The target was the adaptor-binding domain (ABD) of the human phosphatidylinositol 4,5-bisphosphate 3-kinase catalytic subunit alpha isoform. The site comprised a patch of β-strands and adjoining loops, and the binder was a 118-residue nanobody. All structures and binding effects described here were computed, and none was measured.

Target sequence: MPPRILVECLLPNGMIVTLECLREATLITIKHELFKEARKYPLHQLLQDESSYIFVSVTQEAEREEFFDETRRLCDLRLFQPFLKVIEPV

Starting nanobody: EVQLVESGGGLVQAGGSLRLSCAASGFTVSGSPMGWYRQAPGKQRVVVASIFNVGSTMYPDSVKGRFTISRDNAKNTVYLQMNSLKPEDTAVYYCAKIELLPFLDLHWGQGTQVTVSS

Backbone model:
């Protein structure tokens, strides 16, 4: 796998942000960079603090998975594609 | 309505080639994240190729160098070129699209059977 991966992130305010992430980056790090990038745009005002959200994606086994353990690394998630959706967990 | 119709499967001898097609309707394949999955009897369904909306591709090591995903935007069709086929490639192959809204989910068709004889 390449050392850096382009990751598409969908935010609940409708923003789509593409990040270049290390394959070993933790979800905590990715989320922080995502919200840092989002603050550059007026729509960020619709977002709660990053701690209110988790990532969800689709795995290589075609299963939707919510990633509550944010210490996991991108390379270990076994994603179908490097795509992460930001959700407020219920 | 999103629909995906796979075709091009069949019986082929080991070392041979097949090209699978996935005709899409209800959305455009250009700029959409797409992929191919396969499921052998008694095994998990797993991805064998993906293409991002920007055109970059990914493959697991088991097929890298042998399989190529591509798309034809004019025909709204995604392809899987499979070369140097092995008996372990025998499976039902599914075309897949990530559906972002209203749910983050995979959408795929009914699949096409690929059988590789030794």
């Amino acid at each position: 796998m390449p050392p850096r991966i382009l990751v598409e992130c969908l935010l609940p305010n409708g923003m789509i942000v593409t990040l270049e992430c290390l394959r070993e980056a933790t979800l905590i790090t990715i989320k922080h960079e995502l919200f840092k990038e989002a603050r550059k745009y007026p729509l960020h005002q619709l977002l709660q603090d990053e701690s209110s959200y988790i990532f969800v994606s689709v795995t290589q086994e075609a299963e939707r998975e919510e990633f509550f353990d944010e210490t996991r690394r991108l390379c270990d998630l076994r994603l179908f594609q490097p795509f992460l959706k930001v959700i407020e967990p219920v | 309505e999103v629909q995906l119709v796979e075709s091009g499967g069949g019986l082929v001898q080991a070392g041979g080639s097949l090209r699978l097609s996935c005709a899409a309707s209800g959305f455009t394949v250009s700029g959409s994240p797409m992929g191919w999955y396969r499921q052998a009897p008694g095994k998990q369904r797993v991805v064998v190729a993906s293409i991002f909306n920007v055109g970059s591709t990914m493959y697991p090591d088991s097929v890298k160098g042998r399989f190529t995903i591509s798309r034809d935007n004019a025909k709204n069709t995604v392809y899987l070129q499979m070369n140097s086929l092995k008996p372990e490639d025998t499976a039902v192959y599914y075309c897949a699209k990530i559906e972002l809204l209203p749910f983050l989910d995979l959408h795929w068709g009914q699949g096409t059977q690929v059988t590789v004889s030794s």

Numbering ran sequentially along each chain, without an antibody scheme. Initially, the binder's CDR2 lay against target Gln81 and Pro82, its CDR3 covered the strands around target Val58 and Phe83, and its framework met target Thr59, Gln60, Ala62 and Phe80.

## Candidate 1

With asparagine in place of Met58 and aspartate in place of Phe103, predicted affinity was maintained. Binder position 58 exchanged packing against target Pro82 for a hydrogen bond to Gln81, while Asp103 in CDR3 formed a salt bridge with target Arg64. Polar gains may have offset the lost packing. The starting design remained the running best.

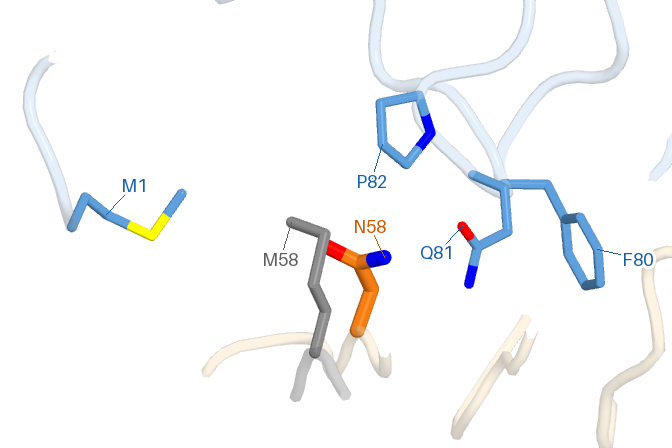
Asparagine in place of Met58 near target Phe80, Gln81 and Pro82, with the old side chain gray, the new one orange and target residues blue. These views use one predicted model apiece and draw its polar contacts as dashes; some don't hold up in repeat predictions, and the text doesn't count them.

## Candidate 2

For the binder carrying isoleucine in place of Pro33 and glutamate in place of Leu101, modelled association was strongly disfavored relative to the running best. The original CDR1 and CDR3 residues had only grazed target Gln81 and Lys85, respectively. No reliable binding arrangement emerged, and neither change could be singled out.

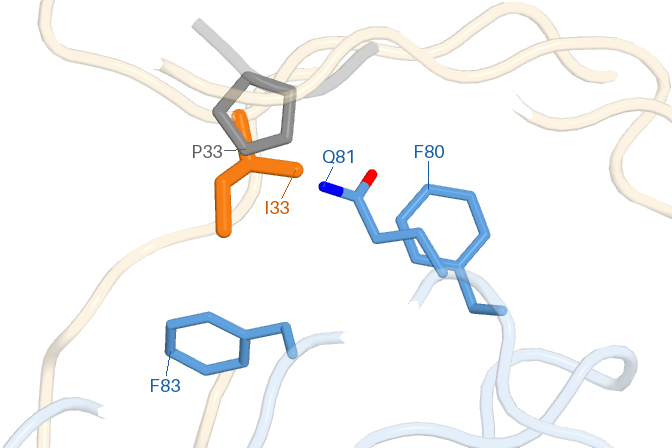
Isoleucine in place of Pro33, with target Phe80, Gln81 and Phe83.

## Candidate 3

With asparagine in place of Phe52 and phenylalanine in place of Leu106, the design was predicted to rank below the running best as a binder. Phe52 in CDR2 had rested against target Gln81 and Pro82, and Leu106 in CDR3 against target Val58 and Ala62. The new complex was too uncertain to show what replaced these contacts.

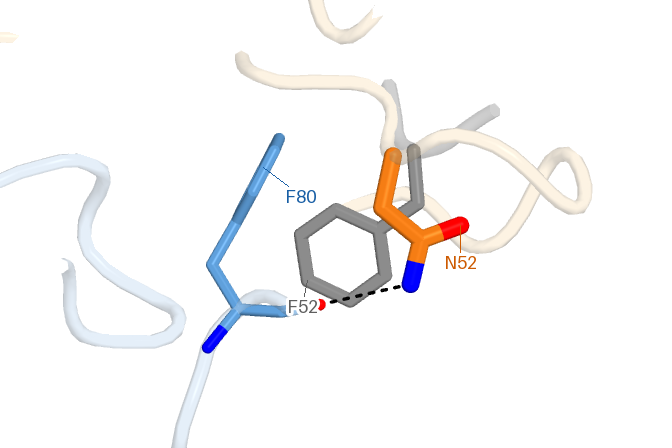
Asparagine in place of Phe52, with target Phe80 and the earlier binder superimposed on the new pose.

## Candidate 4

Predicted binding was impaired by phenylalanine in place of Leu106 alone. The binder's placement was again uncertain, but a rigid aromatic ring may have fitted poorly where leucine had nestled against target Val58 and Ala62. This change could also have accounted for the preceding result.

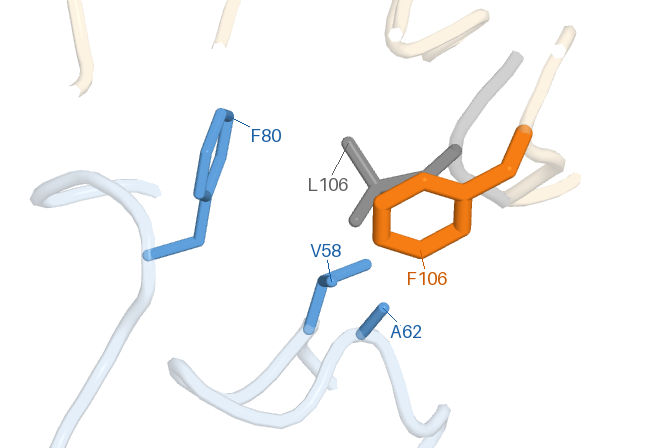
Phenylalanine in place of Leu106, with target Val58, Ala62 and Phe80.

## Candidate 5

The variant with isoleucine in place of Leu100 maintained its computed affinity. This CDR3 residue kept its contact with target Phe83 and its backbone hydrogen bond to Lys85, and also reached Leu10. Possibly cancelling that gain, binder Tyr37 lost its hydrogen bond to target Thr59, and binder Leu104 its contact with target Lys85. The change was not retained.

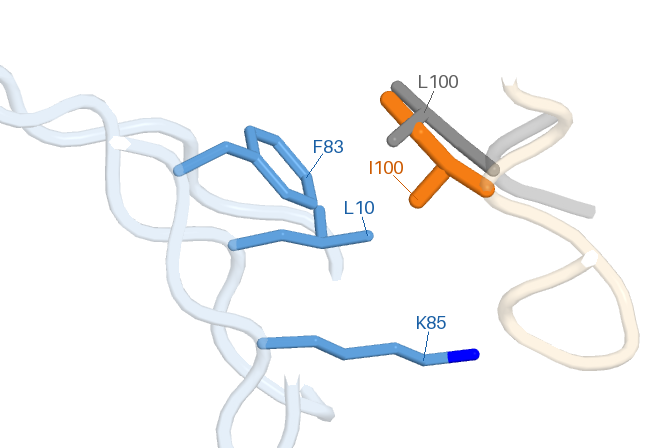
Isoleucine in place of Leu100, with target Leu10, Phe83 and Lys85.

## Candidate 6

For the binder carrying asparagine in place of Met58 and isoleucine in place of Leu100, predicted association was on par with the running best. Binder Ile100 again reached target Leu10, but binder Asn58 only skimmed target Gln81 and Pro82, suggesting a roughly even trade. Neither change was kept.

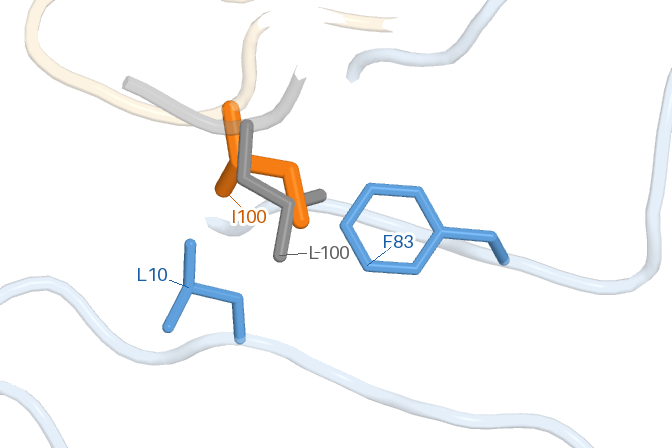
Isoleucine in place of Leu100, with target Leu10 and Phe83.

## Candidate 7

With histidine in place of Ser50, the design was expected to rank far below the running best as a binder. The small CDR2 serine had sat against target Gln81. An imidazole ring probably needed more room than this loop allowed, although no dependable model confirmed a clash.

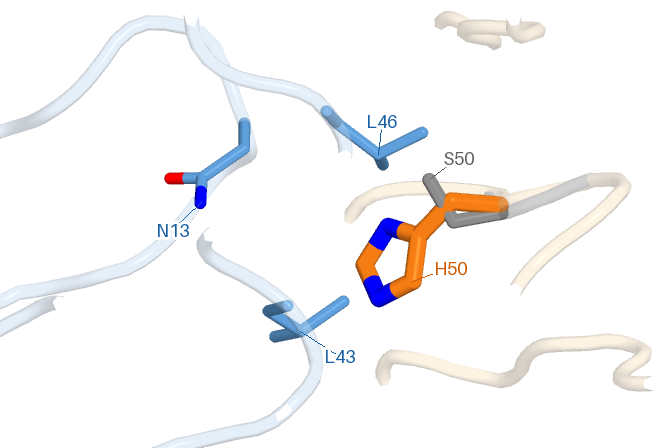
Histidine in place of Ser50, with target Asn13, Leu43 and Leu46 and the earlier binder superimposed on the new pose.

## Candidate 8

With isoleucine in place of Pro33 and asparagine in place of Phe52, predicted binding was improved. Whereas proline had scarcely reached target Gln81, isoleucine packed against Phe80, Gln81 and Phe83. Binder Asn52 stayed against target Gln81, which gained a hydrogen bond from the backbone of binder Ser56 and lost one from binder Ile51.

Covering the aromatic rings with a branched aliphatic side chain plausibly helped, but neither change was tested alone. Both had appeared in unfavorable pairs, a reminder that a pair's result need not hold for each member. This design became the running best.

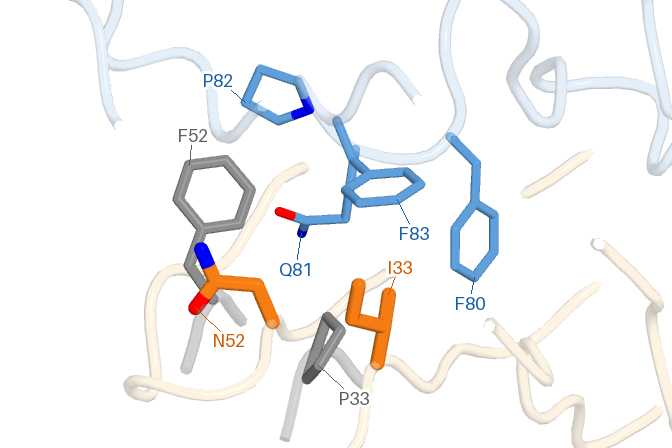
Isoleucine in place of Pro33 and asparagine in place of Phe52, with target Phe80 through Phe83.

## Candidate 9

With valine in place of Gly35 and glutamine in place of Pro102, predicted affinity decreased sharply. Gly35 in CDR1 had lightly touched target Phe80, and the backbone of Pro102 in CDR3 had hydrogen-bonded to target Lys85. Crowding by valine or a loosened CDR3 could have been responsible, but the binder could not be placed reliably.

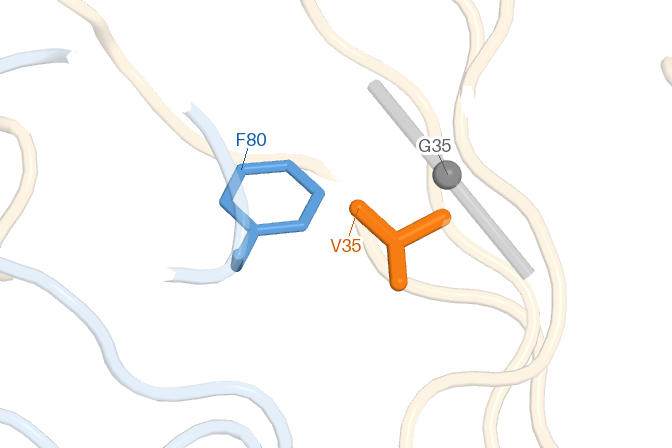
Valine in place of Gly35, with target Phe80.

## Candidate 10

For the binder carrying tryptophan in place of Ile98 and serine in place of Leu104, computed association was strongly disfavored relative to the running best. In CDR3, Ile98 had contacted target Val58 and Phe80, while Leu104 had covered target Val56 through Val58 and Lys85. The new geometry was unresolved, leaving excess bulk and lost hydrophobic surface as possible causes.

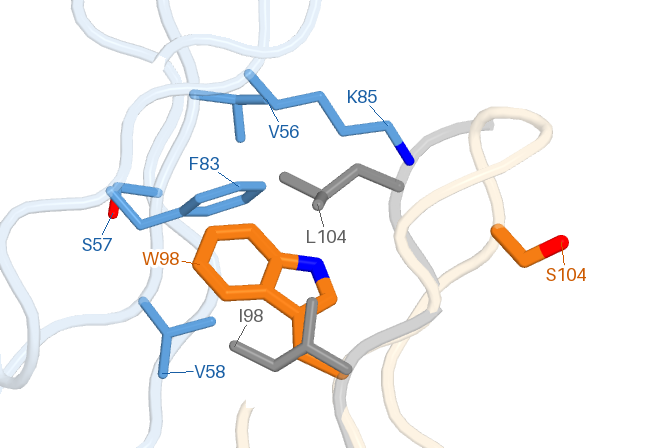
Tryptophan in place of Ile98 and serine in place of Leu104, with target Val56 through Val58, Phe83 and Lys85 and the earlier binder superimposed on the new pose.

## Candidate 11

With phenylalanine in place of Ser50 and histidine in place of Asn52, the design was predicted to rank far below the running best as a binder. Both original residues had contacted target Gln81, and the serine had hydrogen-bonded to it and to the target Phe80 backbone. No trustworthy complex resulted, again consistent with position 50 not accommodating a ring, though histidine may have contributed.

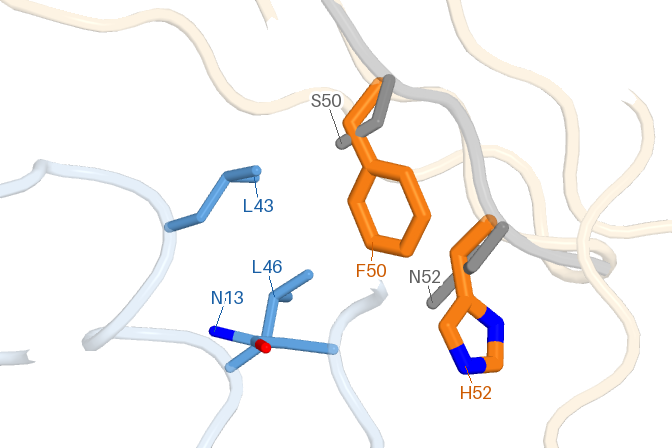
Phenylalanine in place of Ser50 and histidine in place of Asn52, with target Asn13, Leu43 and Leu46 and the earlier binder superimposed on the new pose.

## Candidate 12

Modelled binding was improved by aspartate in place of Phe103. Both side chains only brushed target Lys85, and the salt bridge of candidate 1 did not recur, so contacts did not explain the gain. A carboxylate may simply have suited this peripheral position near a lysine. The change joined the running best.

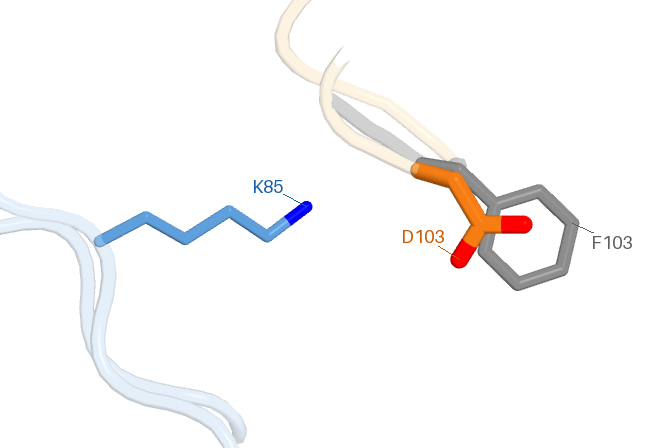
Aspartate in place of Phe103, with target Lys85.

## Candidate 13

With asparagine in place of Met58 and isoleucine in place of Leu100, predicted affinity decreased. Binder position 58 traded packing against target Gln81 and Pro82 for a hydrogen bond to the Leu79 backbone. Binder Ile100 reached target Leu10, but binder Ile33 lost contact with target Phe80. The same pair had been neutral in candidate 6, so its effect apparently depended on the surrounding sequence.

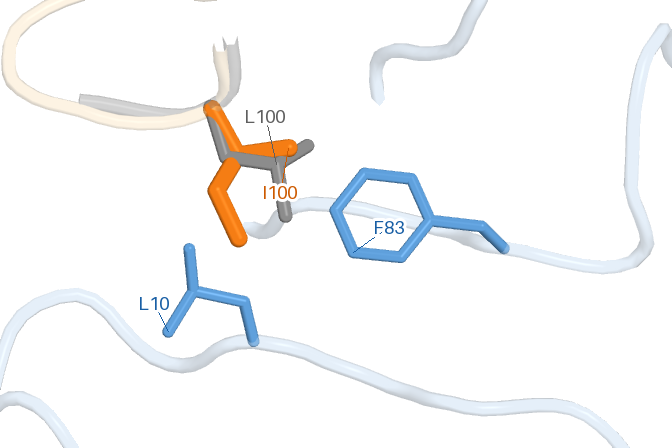
Isoleucine in place of Leu100, with target Leu10 and Phe83.

## Candidate 14

For the binder carrying threonine in place of Gly31 and methionine in place of Asn52, predicted association was strongly disfavored relative to the running best. Position 31 in CDR1 made no persistent contact before or after. Methionine reached beyond target Gln81 to Glu8 and Phe83, but binder Ile33, Ser56 and Met58 lost interactions with the target's Phe80–Pro82 stretch. Methionine may have displaced its neighbors, or threonine may have strained CDR1.

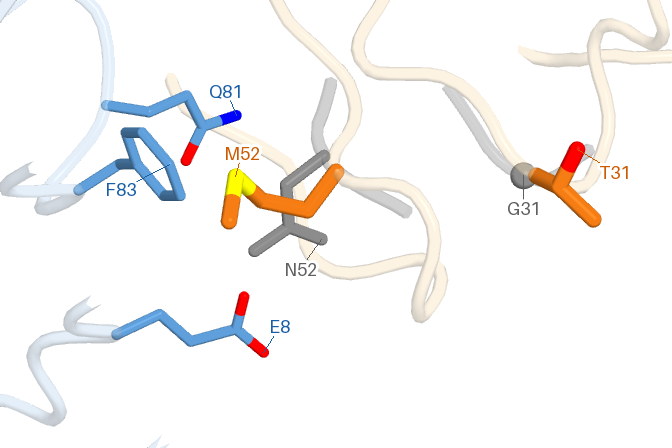
Threonine in place of Gly31 and methionine in place of Asn52, with target Glu8, Gln81 and Phe83.

## Candidate 15

With tryptophan in place of Thr57, the design was expected to rank below the running best as a binder. Like threonine, the indole hardly engaged target Gln81. Binder Ser56 lost its hydrogen bond to that residue, although binder Asn52 gained one, and binder Met58 shifted from target Gln81 and Pro82 to Gln60. The added bulk seemed to have unsettled CDR2.

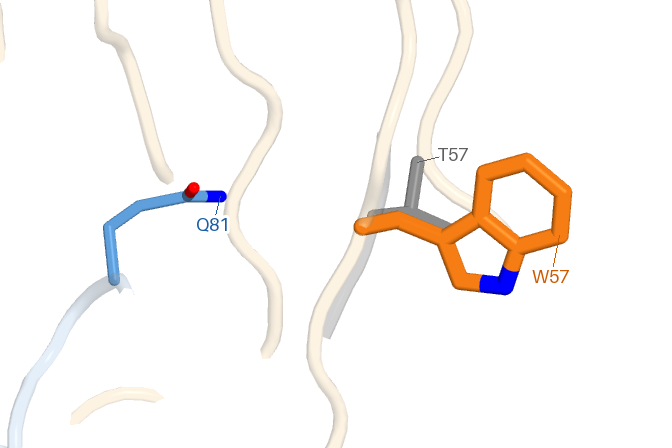
Tryptophan in place of Thr57, with target Gln81.

## Candidate 16

With threonine in place of Val54 and leucine in place of Ile98, predicted binding was greatly improved. Position 54 in CDR2 had no stable target contact in either form. In CDR3, leucine kept isoleucine's contacts with target Val58 and Phe83 but not Phe80. The contacts offered no clear explanation, and any benefit of leucine's shape could not be separated from that of threonine's polarity. Both changes were kept.

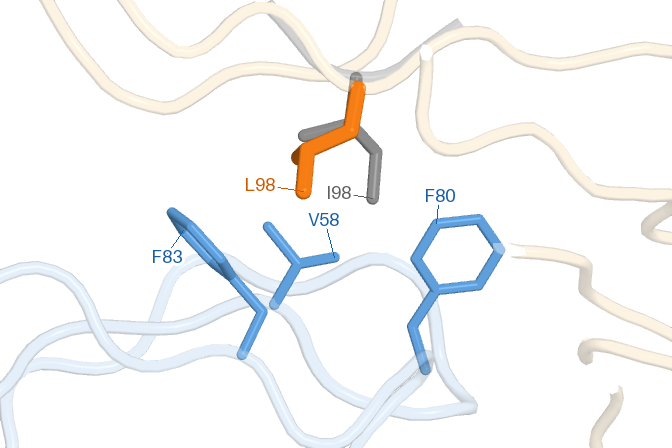
Leucine in place of Ile98, with target Val58, Phe80 and Phe83.

## Final design and site preferences

Candidate 16 was the best overall and was predicted to bind far better than the start. It carried the new residues Ile33, Asn52, Thr54, Leu98 and Asp103.

Final sequence: EVQLVESGGGLVQAGGSLRLSCAASGFTVSGSIMGWYRQAPGKQRVVVASINNTGSTMYPDSVKGRFTISRDNAKNTVYLQMNSLKPEDTAVYYCAKLELLPDLDLHWGQGTQVTVSS

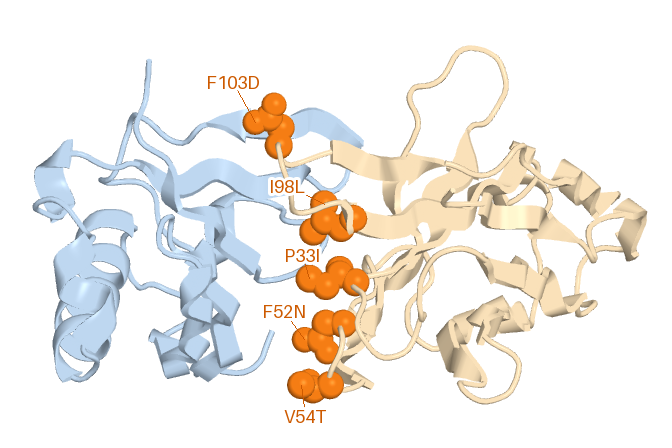
The final complex, with the target pale blue, the binder pale orange and side chains differing from the start as orange spheres.

The predictions favored aliphatic side chains over the target's hydrophobic patch of Val58, Ala62, Phe80 and Phe83, supplied by binder Ile33, Leu98, Leu100, Leu104 and Leu106. Around target Gln81 they favored the binder's compact polar Ser50 and Asn52, supported by the Ser56 backbone, with Met58 beside target Phe80. Framework Tyr37, Val47 and Trp108 held the target's Thr59–Ala62 turn, while the backbone of binder Leu100 and Pro102 hydrogen-bonded to target Lys85. At peripheral binder position 103, aspartate was preferred to phenylalanine.

The predictions disfavored aromatic rings at binder positions 50, 57 and 106. Evidence from paired changes also argued, less firmly, against enlarging Gly35 or Asn52, placing tryptophan at position 98 or shrinking Leu104. Overall, they favored side chains that fitted without disturbing their neighbors over those that merely added contacts.